# Mutating a minibinder against the mRNA interferase YoeB

This site on the mRNA interferase YoeB poses a problem of mixed chemistry. Small, nonpolar alanines lie among acidic and basic side chains, so a binder has to cover greasy surface while leaving nearby charges paired or in water. The binder here is a helical miniprotein of 83 residues.

Target sequence: MNFNTRGGLKLQIEISNKKLGKKLYDLNALSKDIGFEMAKKLKQRISELDAAENFKEYLDTGLGDPHPLVGNLDKHFGIKINKNYRLIVEPLSEKLDNNSLKKCEKVNLKGVADYHDGKCEWLIP

Starting binder: MSEKARILMALIKKIMKQIDEKAKELKEVKKRYGSGNKPNKEEKKVRIEYMAKRVELRAKEKALTIAQKEFLEELEKEEKENQ

All structures and binding outcomes are computed estimates, and none has been measured. Each round mutates the reference, meaning the best design so far, and is compared with it. Mutations carry forward only when they improve predicted binding.

## Round 1: M51->T

I can only afford variants that improve binding. Does M51->T qualify?

Result: It doesn't; predicted binding drops sharply. In binder helix 2, M51 rests against target A51, A52, E57 and T61. Threonine yields no reliable pose, probably because it is too short and polar for this patch.

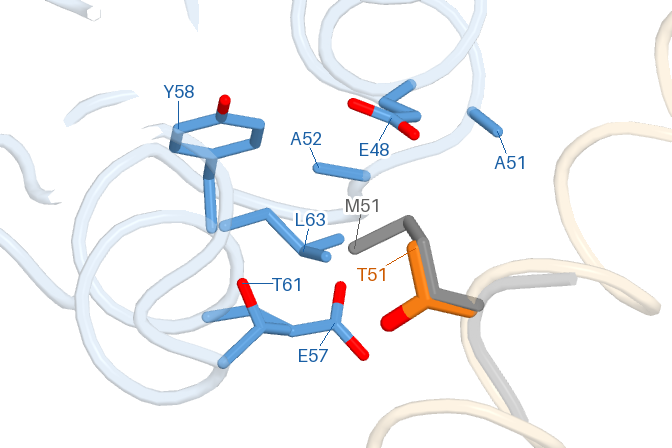
M51->T overlaid on the earlier pose, old side chain gray and new orange, with target residues including A51, A52 and T61 in blue. Only one of the repeated predictions is pictured each time, with dashes for its possible hydrogen bonds; the description keeps to bonds found in a majority of the models.

## Round 2: N37->R + R54->F

Is N37->R + R54->F harmful or helpful?

Result: Very harmful, the prediction suggests. The binder's loop residue N37 hydrogen-bonds to target K102, and its helix 2 residue R54 to the backbone of target A51. The variant has no dependable pose. Arginine may repel the lysine, and phenylalanine's ring cannot donate that bond, so either could be responsible.

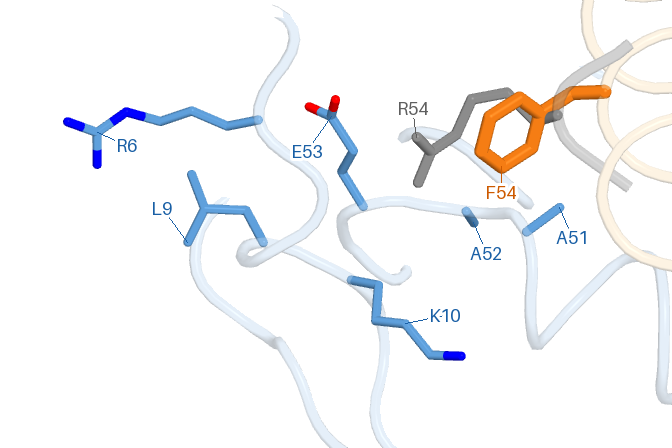
R54->F near target A51, A52 and E53.

## Round 3: K44->Y

Could you check whether K44->Y gives the target a stronger partner?

Result: No, a weaker one is predicted. Binder K44, in helix 2, only grazes target D60 and T61, yet tyrosine leaves the pose uncertain. Such light contact does not explain the loss.

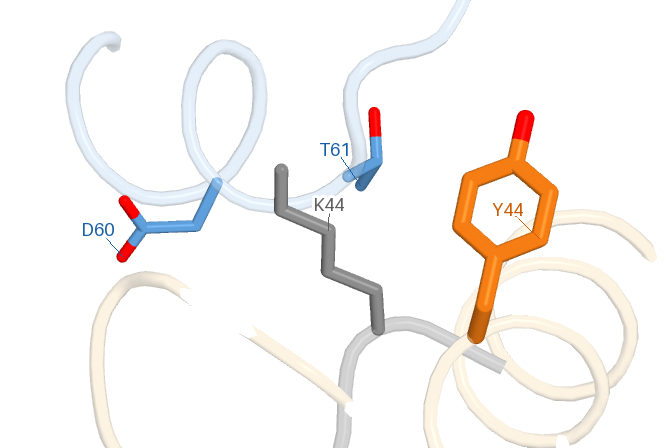
K44->Y beside target D60 and T61.

## Round 4: K69->A

Does K69->A make this a better binder?

Result: No, it is modelled as about the same. Neither side chain at this helix 2 position steadily touches the target, which probably explains the tolerance.

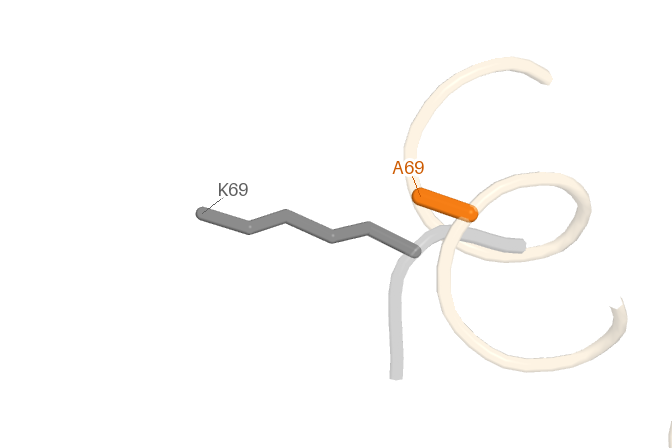
K69->A, with no target residue close enough to draw.

## Round 5: N37->E

Is binding gained or reduced with N37->E?

Result: Neither; predicted binding is essentially unchanged. Glutamate forms a salt bridge with target K102 and a hydrogen bond with target N98, but the backbone hydrogen bond to target K56 disappears. The changes may cancel.

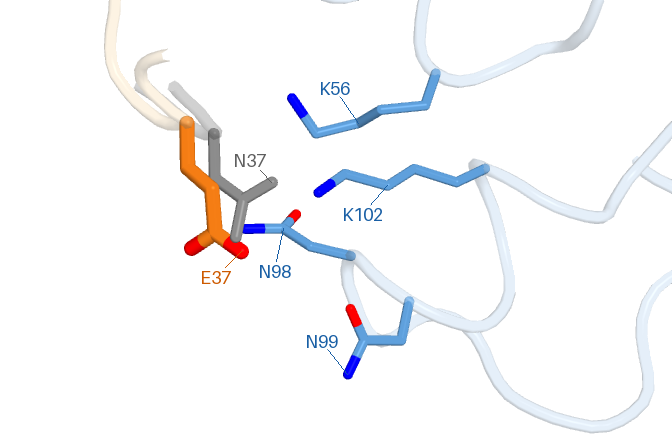
N37->E among target K56, N98 and K102.

## Round 6: R54->V + E61->R

My budget covers only improvements. Does R54->V + E61->R qualify?

Result: It doesn't; computed binding falls steeply, and no trustworthy pose emerges. Binder E61, in helix 2, has no steady contact in the reference. Suspicion therefore falls on valine, which cannot replace arginine's bond to target A51, though neither mutation is tested alone.

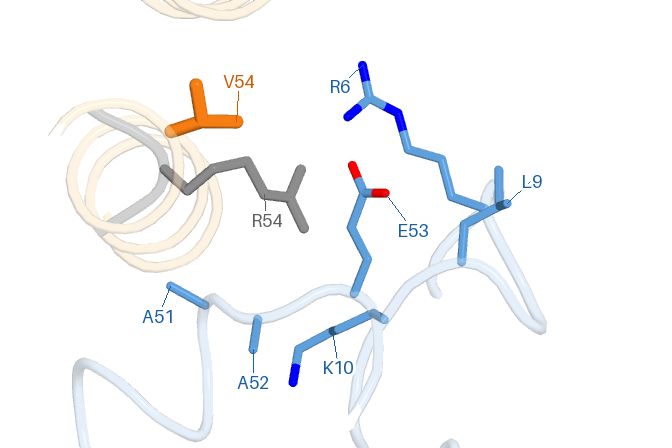
R54->V overlaid on the earlier pose, near target A51 and E53.

## Round 7: N37->D

Is N37->D harmful or helpful?

Result: Helpful, by prediction, and it joins the reference. Aspartate pairs with target K102 while keeping the backbone hydrogen bond to target K56. Being shorter than glutamate may let it hold both.

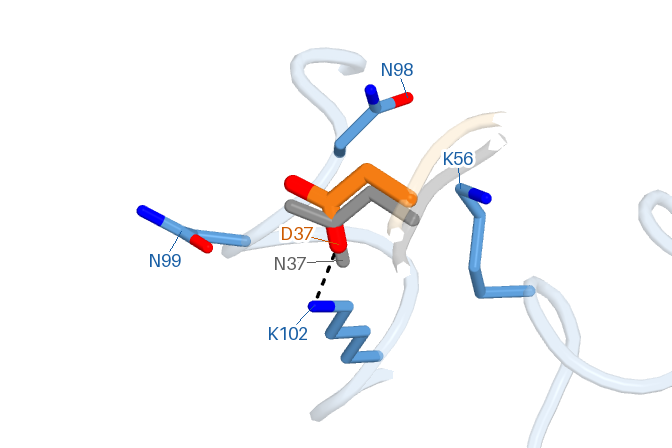
N37->D among target K56, N98 and K102.

## Round 8: R54->D

Does R54->D give the target a stronger partner than the reference?

Result: No, a far weaker one is expected. Binder R54 bonds to the backbone of target A51 and pairs with target E53. Aspartate gives no reliable pose, plausibly because it loses that bond and repels the glutamate.

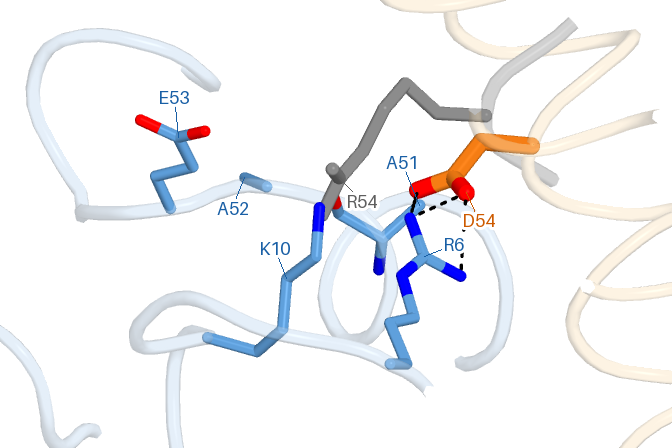
R54->D near target A51 and E53.

## Round 9: D37->I + R54->K

Does D37->I + R54->K make a better binder?

Result: No, the prediction is much the same. Isoleucine gives up the loop's bonds to target K56 and K102. Lysine keeps the bond to target A51 and pairs with target E57 instead of E53. Either lysine compensates, or the loop bonds are dispensable here.

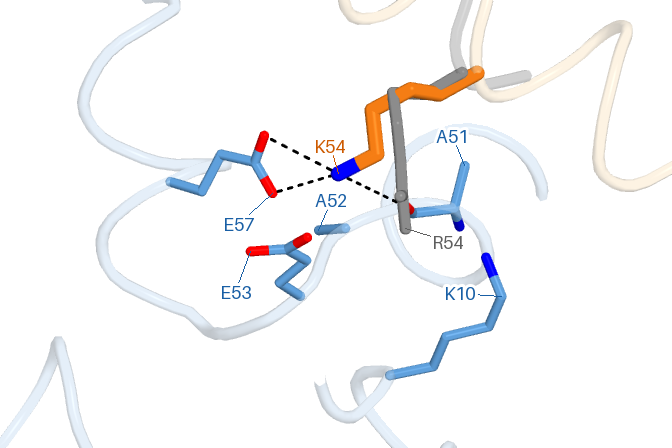
R54->K near target A51, E53 and E57.

## Round 10: R58->A

Is binding gained or reduced with R58->A?

Result: Reduced, as modelled. Binder R58, in helix 2, lies against target K10 despite their like charges and pairs with target D50. Alanine reaches neither, and binder K62 also loses its salt bridge to D50. These losses seem to outweigh any relief from repulsion.

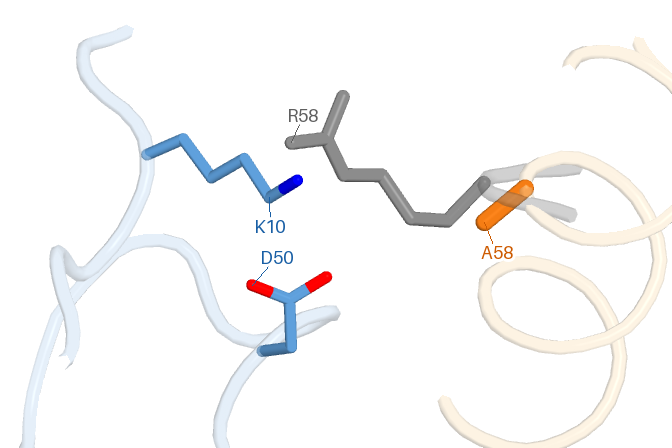
R58->A beside target K10 and D50.

## Round 11: M51->V

If I can pay only for better binding, does M51->V qualify?

Result: It doesn't; predicted binding goes down. Valine touches target E48 and E57 but gives up A51, A52 and T61. Nonpolar character without enough reach appears insufficient.

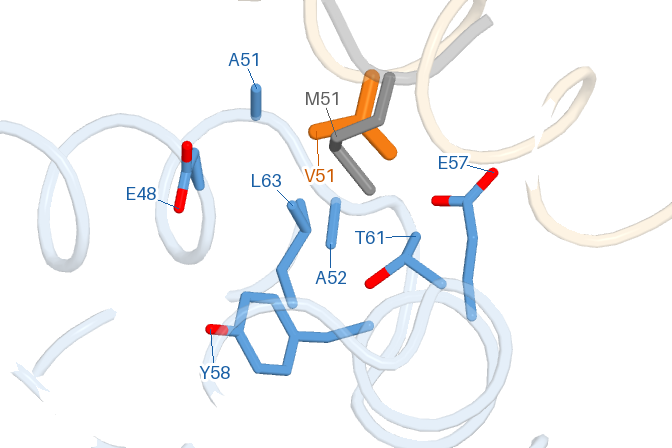
M51->V among target E48, A51, A52, E57 and T61.

## Round 12: R54->Q + R58->F

Is R54->Q + R58->F harmful or helpful?

Result: Harmful, as computed. Glutamine hydrogen-bonds to target E57 but abandons target A51 and E53. Phenylalanine touches target R6, K10 and D50 but cannot form a salt bridge. Either exchange could account for the decline.

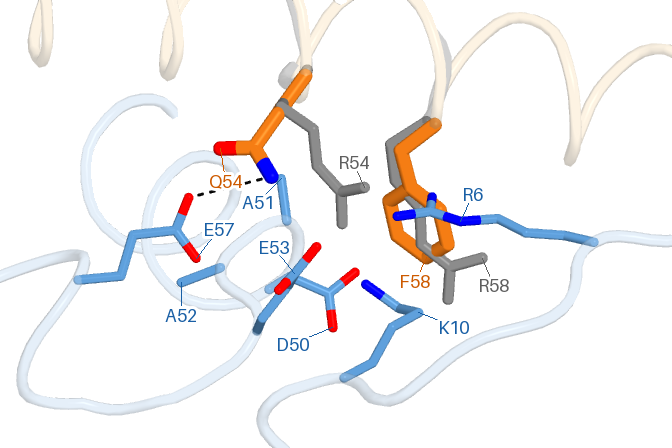
R54->Q + R58->F near target R6, K10, D50 and E57.

## Round 13: I48->Y

Could you check whether I48->Y offers YoeB a stronger partner?

Result: No, the modelled partner is weaker. Binder I48, in helix 2, sits against target T61 and L63, while tyrosine keeps only L63. The pose shifts, perhaps to accommodate the ring, and the binder's loop loses its contacts with target K56, D60 and K102.

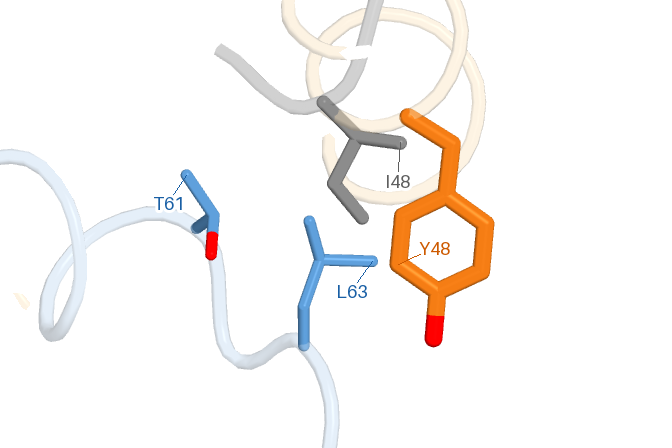
I48->Y beside target T61 and L63.

## Round 14: M16->D

Does M16->D make this a better binder?

Result: Yes, a far better one by prediction, and it becomes the reference. Binder M16, in helix 1, has no steady contact, whereas aspartate makes a salt bridge and a backbone hydrogen bond to target R6. Binder D20 also pairs with R6, and binder I12 meets target T5, although binder D37 loses its salt bridge. Complementary charge seems to secure the target's N-terminal segment against helix 1.

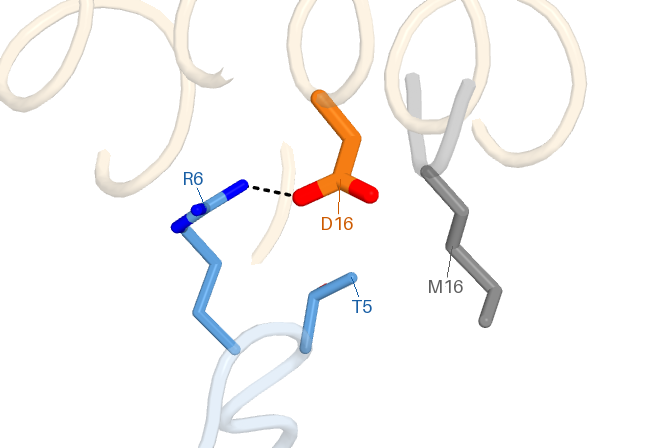
M16->D beside target T5 and R6, with the old binder overlaid on the new pose.

## Round 15: V55->E + L64->F

Is binding gained or reduced with V55->E + L64->F?

Result: Greatly reduced in the prediction, with no dependable pose. In helix 2, binder V55 nestles against target S47, E48 and A51, and binder L64 touches target F3. Glutamate may repel E48, but the bulkier phenylalanine could also contribute.

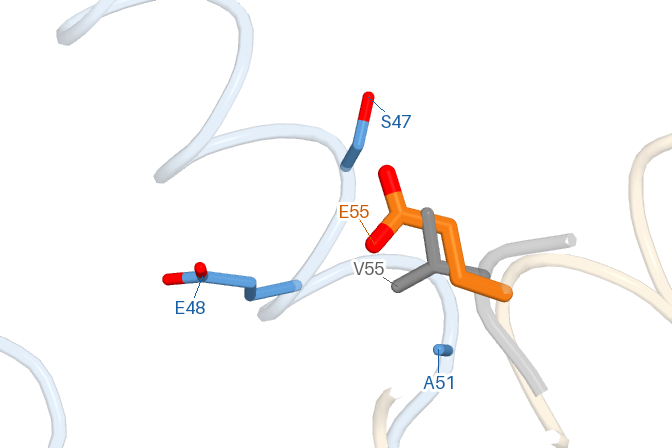
V55->E near target S47, E48 and A51.

## Round 16: E61->L + L64->Y

I can fund only gains in binding. Does E61->L + L64->Y qualify?

Result: It doesn't; expected binding drops heavily. Binder E61 now hydrogen-bonds to target T5 and touches F3 and N4, whereas leucine merely brushes target G7. Tyrosine loses position 64's contact with target F3, and helix 1 sheds contacts too. Together they appear to loosen the target's N-terminal segment.

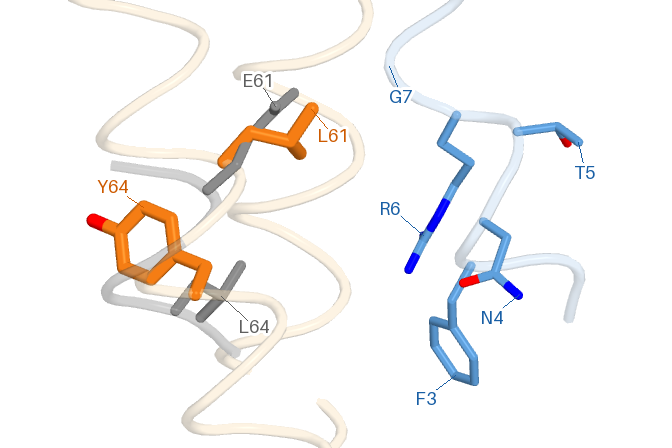
E61->L + L64->Y along target F3 through G7.

## Round 17: M51->L + R58->V

Is M51->L + R58->V harmful or helpful?

Result: Helpful, as modelled, and both enter the reference. Leucine keeps most of methionine's contacts, trading target E57 for Y58. Valine loses the salt bridge to target D50 but still touches target K10 and A51, without arginine's like charge beside K10. Either mutation may supply the gain.

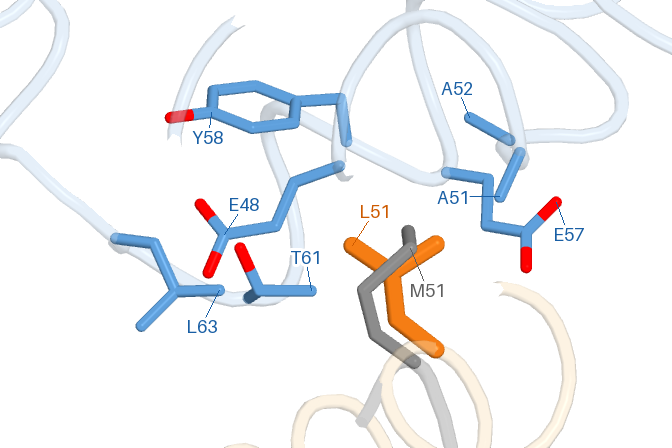
M51->L among target A51, A52, Y58 and T61.

## Round 18: Y33->R + R47->F

Would Y33->R + R47->F give the target a stronger partner?

Result: No, a much weaker one is predicted, with no reliable pose. Binder Y33, in helix 1, only skims target E57, while binder R47, in helix 2, pairs with target D60. Losing that salt bridge is a plausible cause, though it is not isolated.

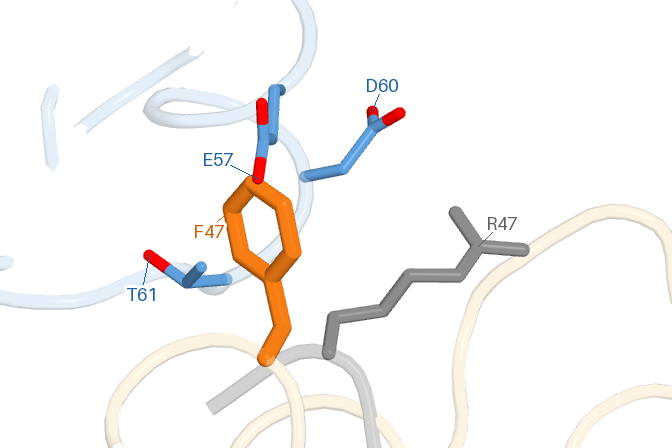
R47->F overlaid on the earlier pose, near target E57, D60 and T61.

## M16->D + N37->D + M51->L + R58->V

The best design overall comes from round 17 and carries these four mutations. It is predicted to bind far better than the start, with a confidently modelled interface.

Final binder: MSEKARILMALIKKIDKQIDEKAKELKEVKKRYGSGDKPNKEEKKVRIEYLAKRVELVAKEKALTIAQKEFLEELEKEEKENQ

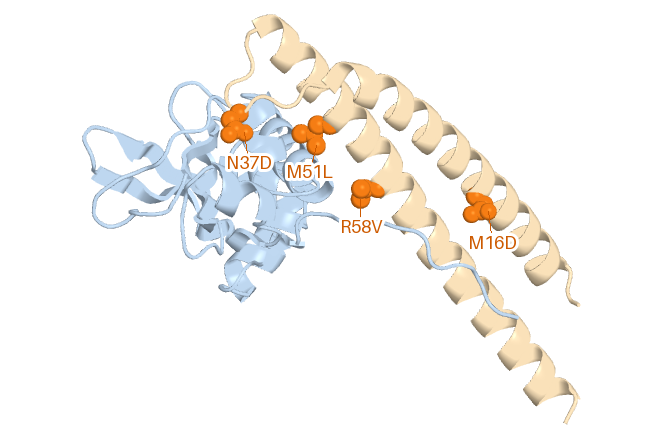
The whole final complex, target pale blue and binder pale orange, with side chains that differ from the start as orange spheres.

## What does this target want from a binder?

The predictions favor a nonpolar center on binder helix 2. That means isoleucine at 48, valine at 55, and leucine or methionine at 51, long enough to reach target A51, A52 and T61. Position 58 seems to need a side chain that reaches the target, but no charge, at least alongside leucine at 51.

Around this center they favor complementary polar groups. Binder position 54 suits a long, positive hydrogen-bond donor for the backbone of target A51, and binder R47 matches target D60. Aspartate at 16, facing target R6, brings the largest predicted gain, and aspartate at 37, near target K102, a smaller one. Binder E61 and L64 seem worth keeping beside the target's N-terminal segment.

The predictions disfavor short, branched side chains at binder position 51, an acid at 54, alanine at 58, and tyrosine at 44 or 48. With less certainty, because the evidence comes from paired mutations, they also warn against uncharged residues at 47 or 54 and an acid at 55.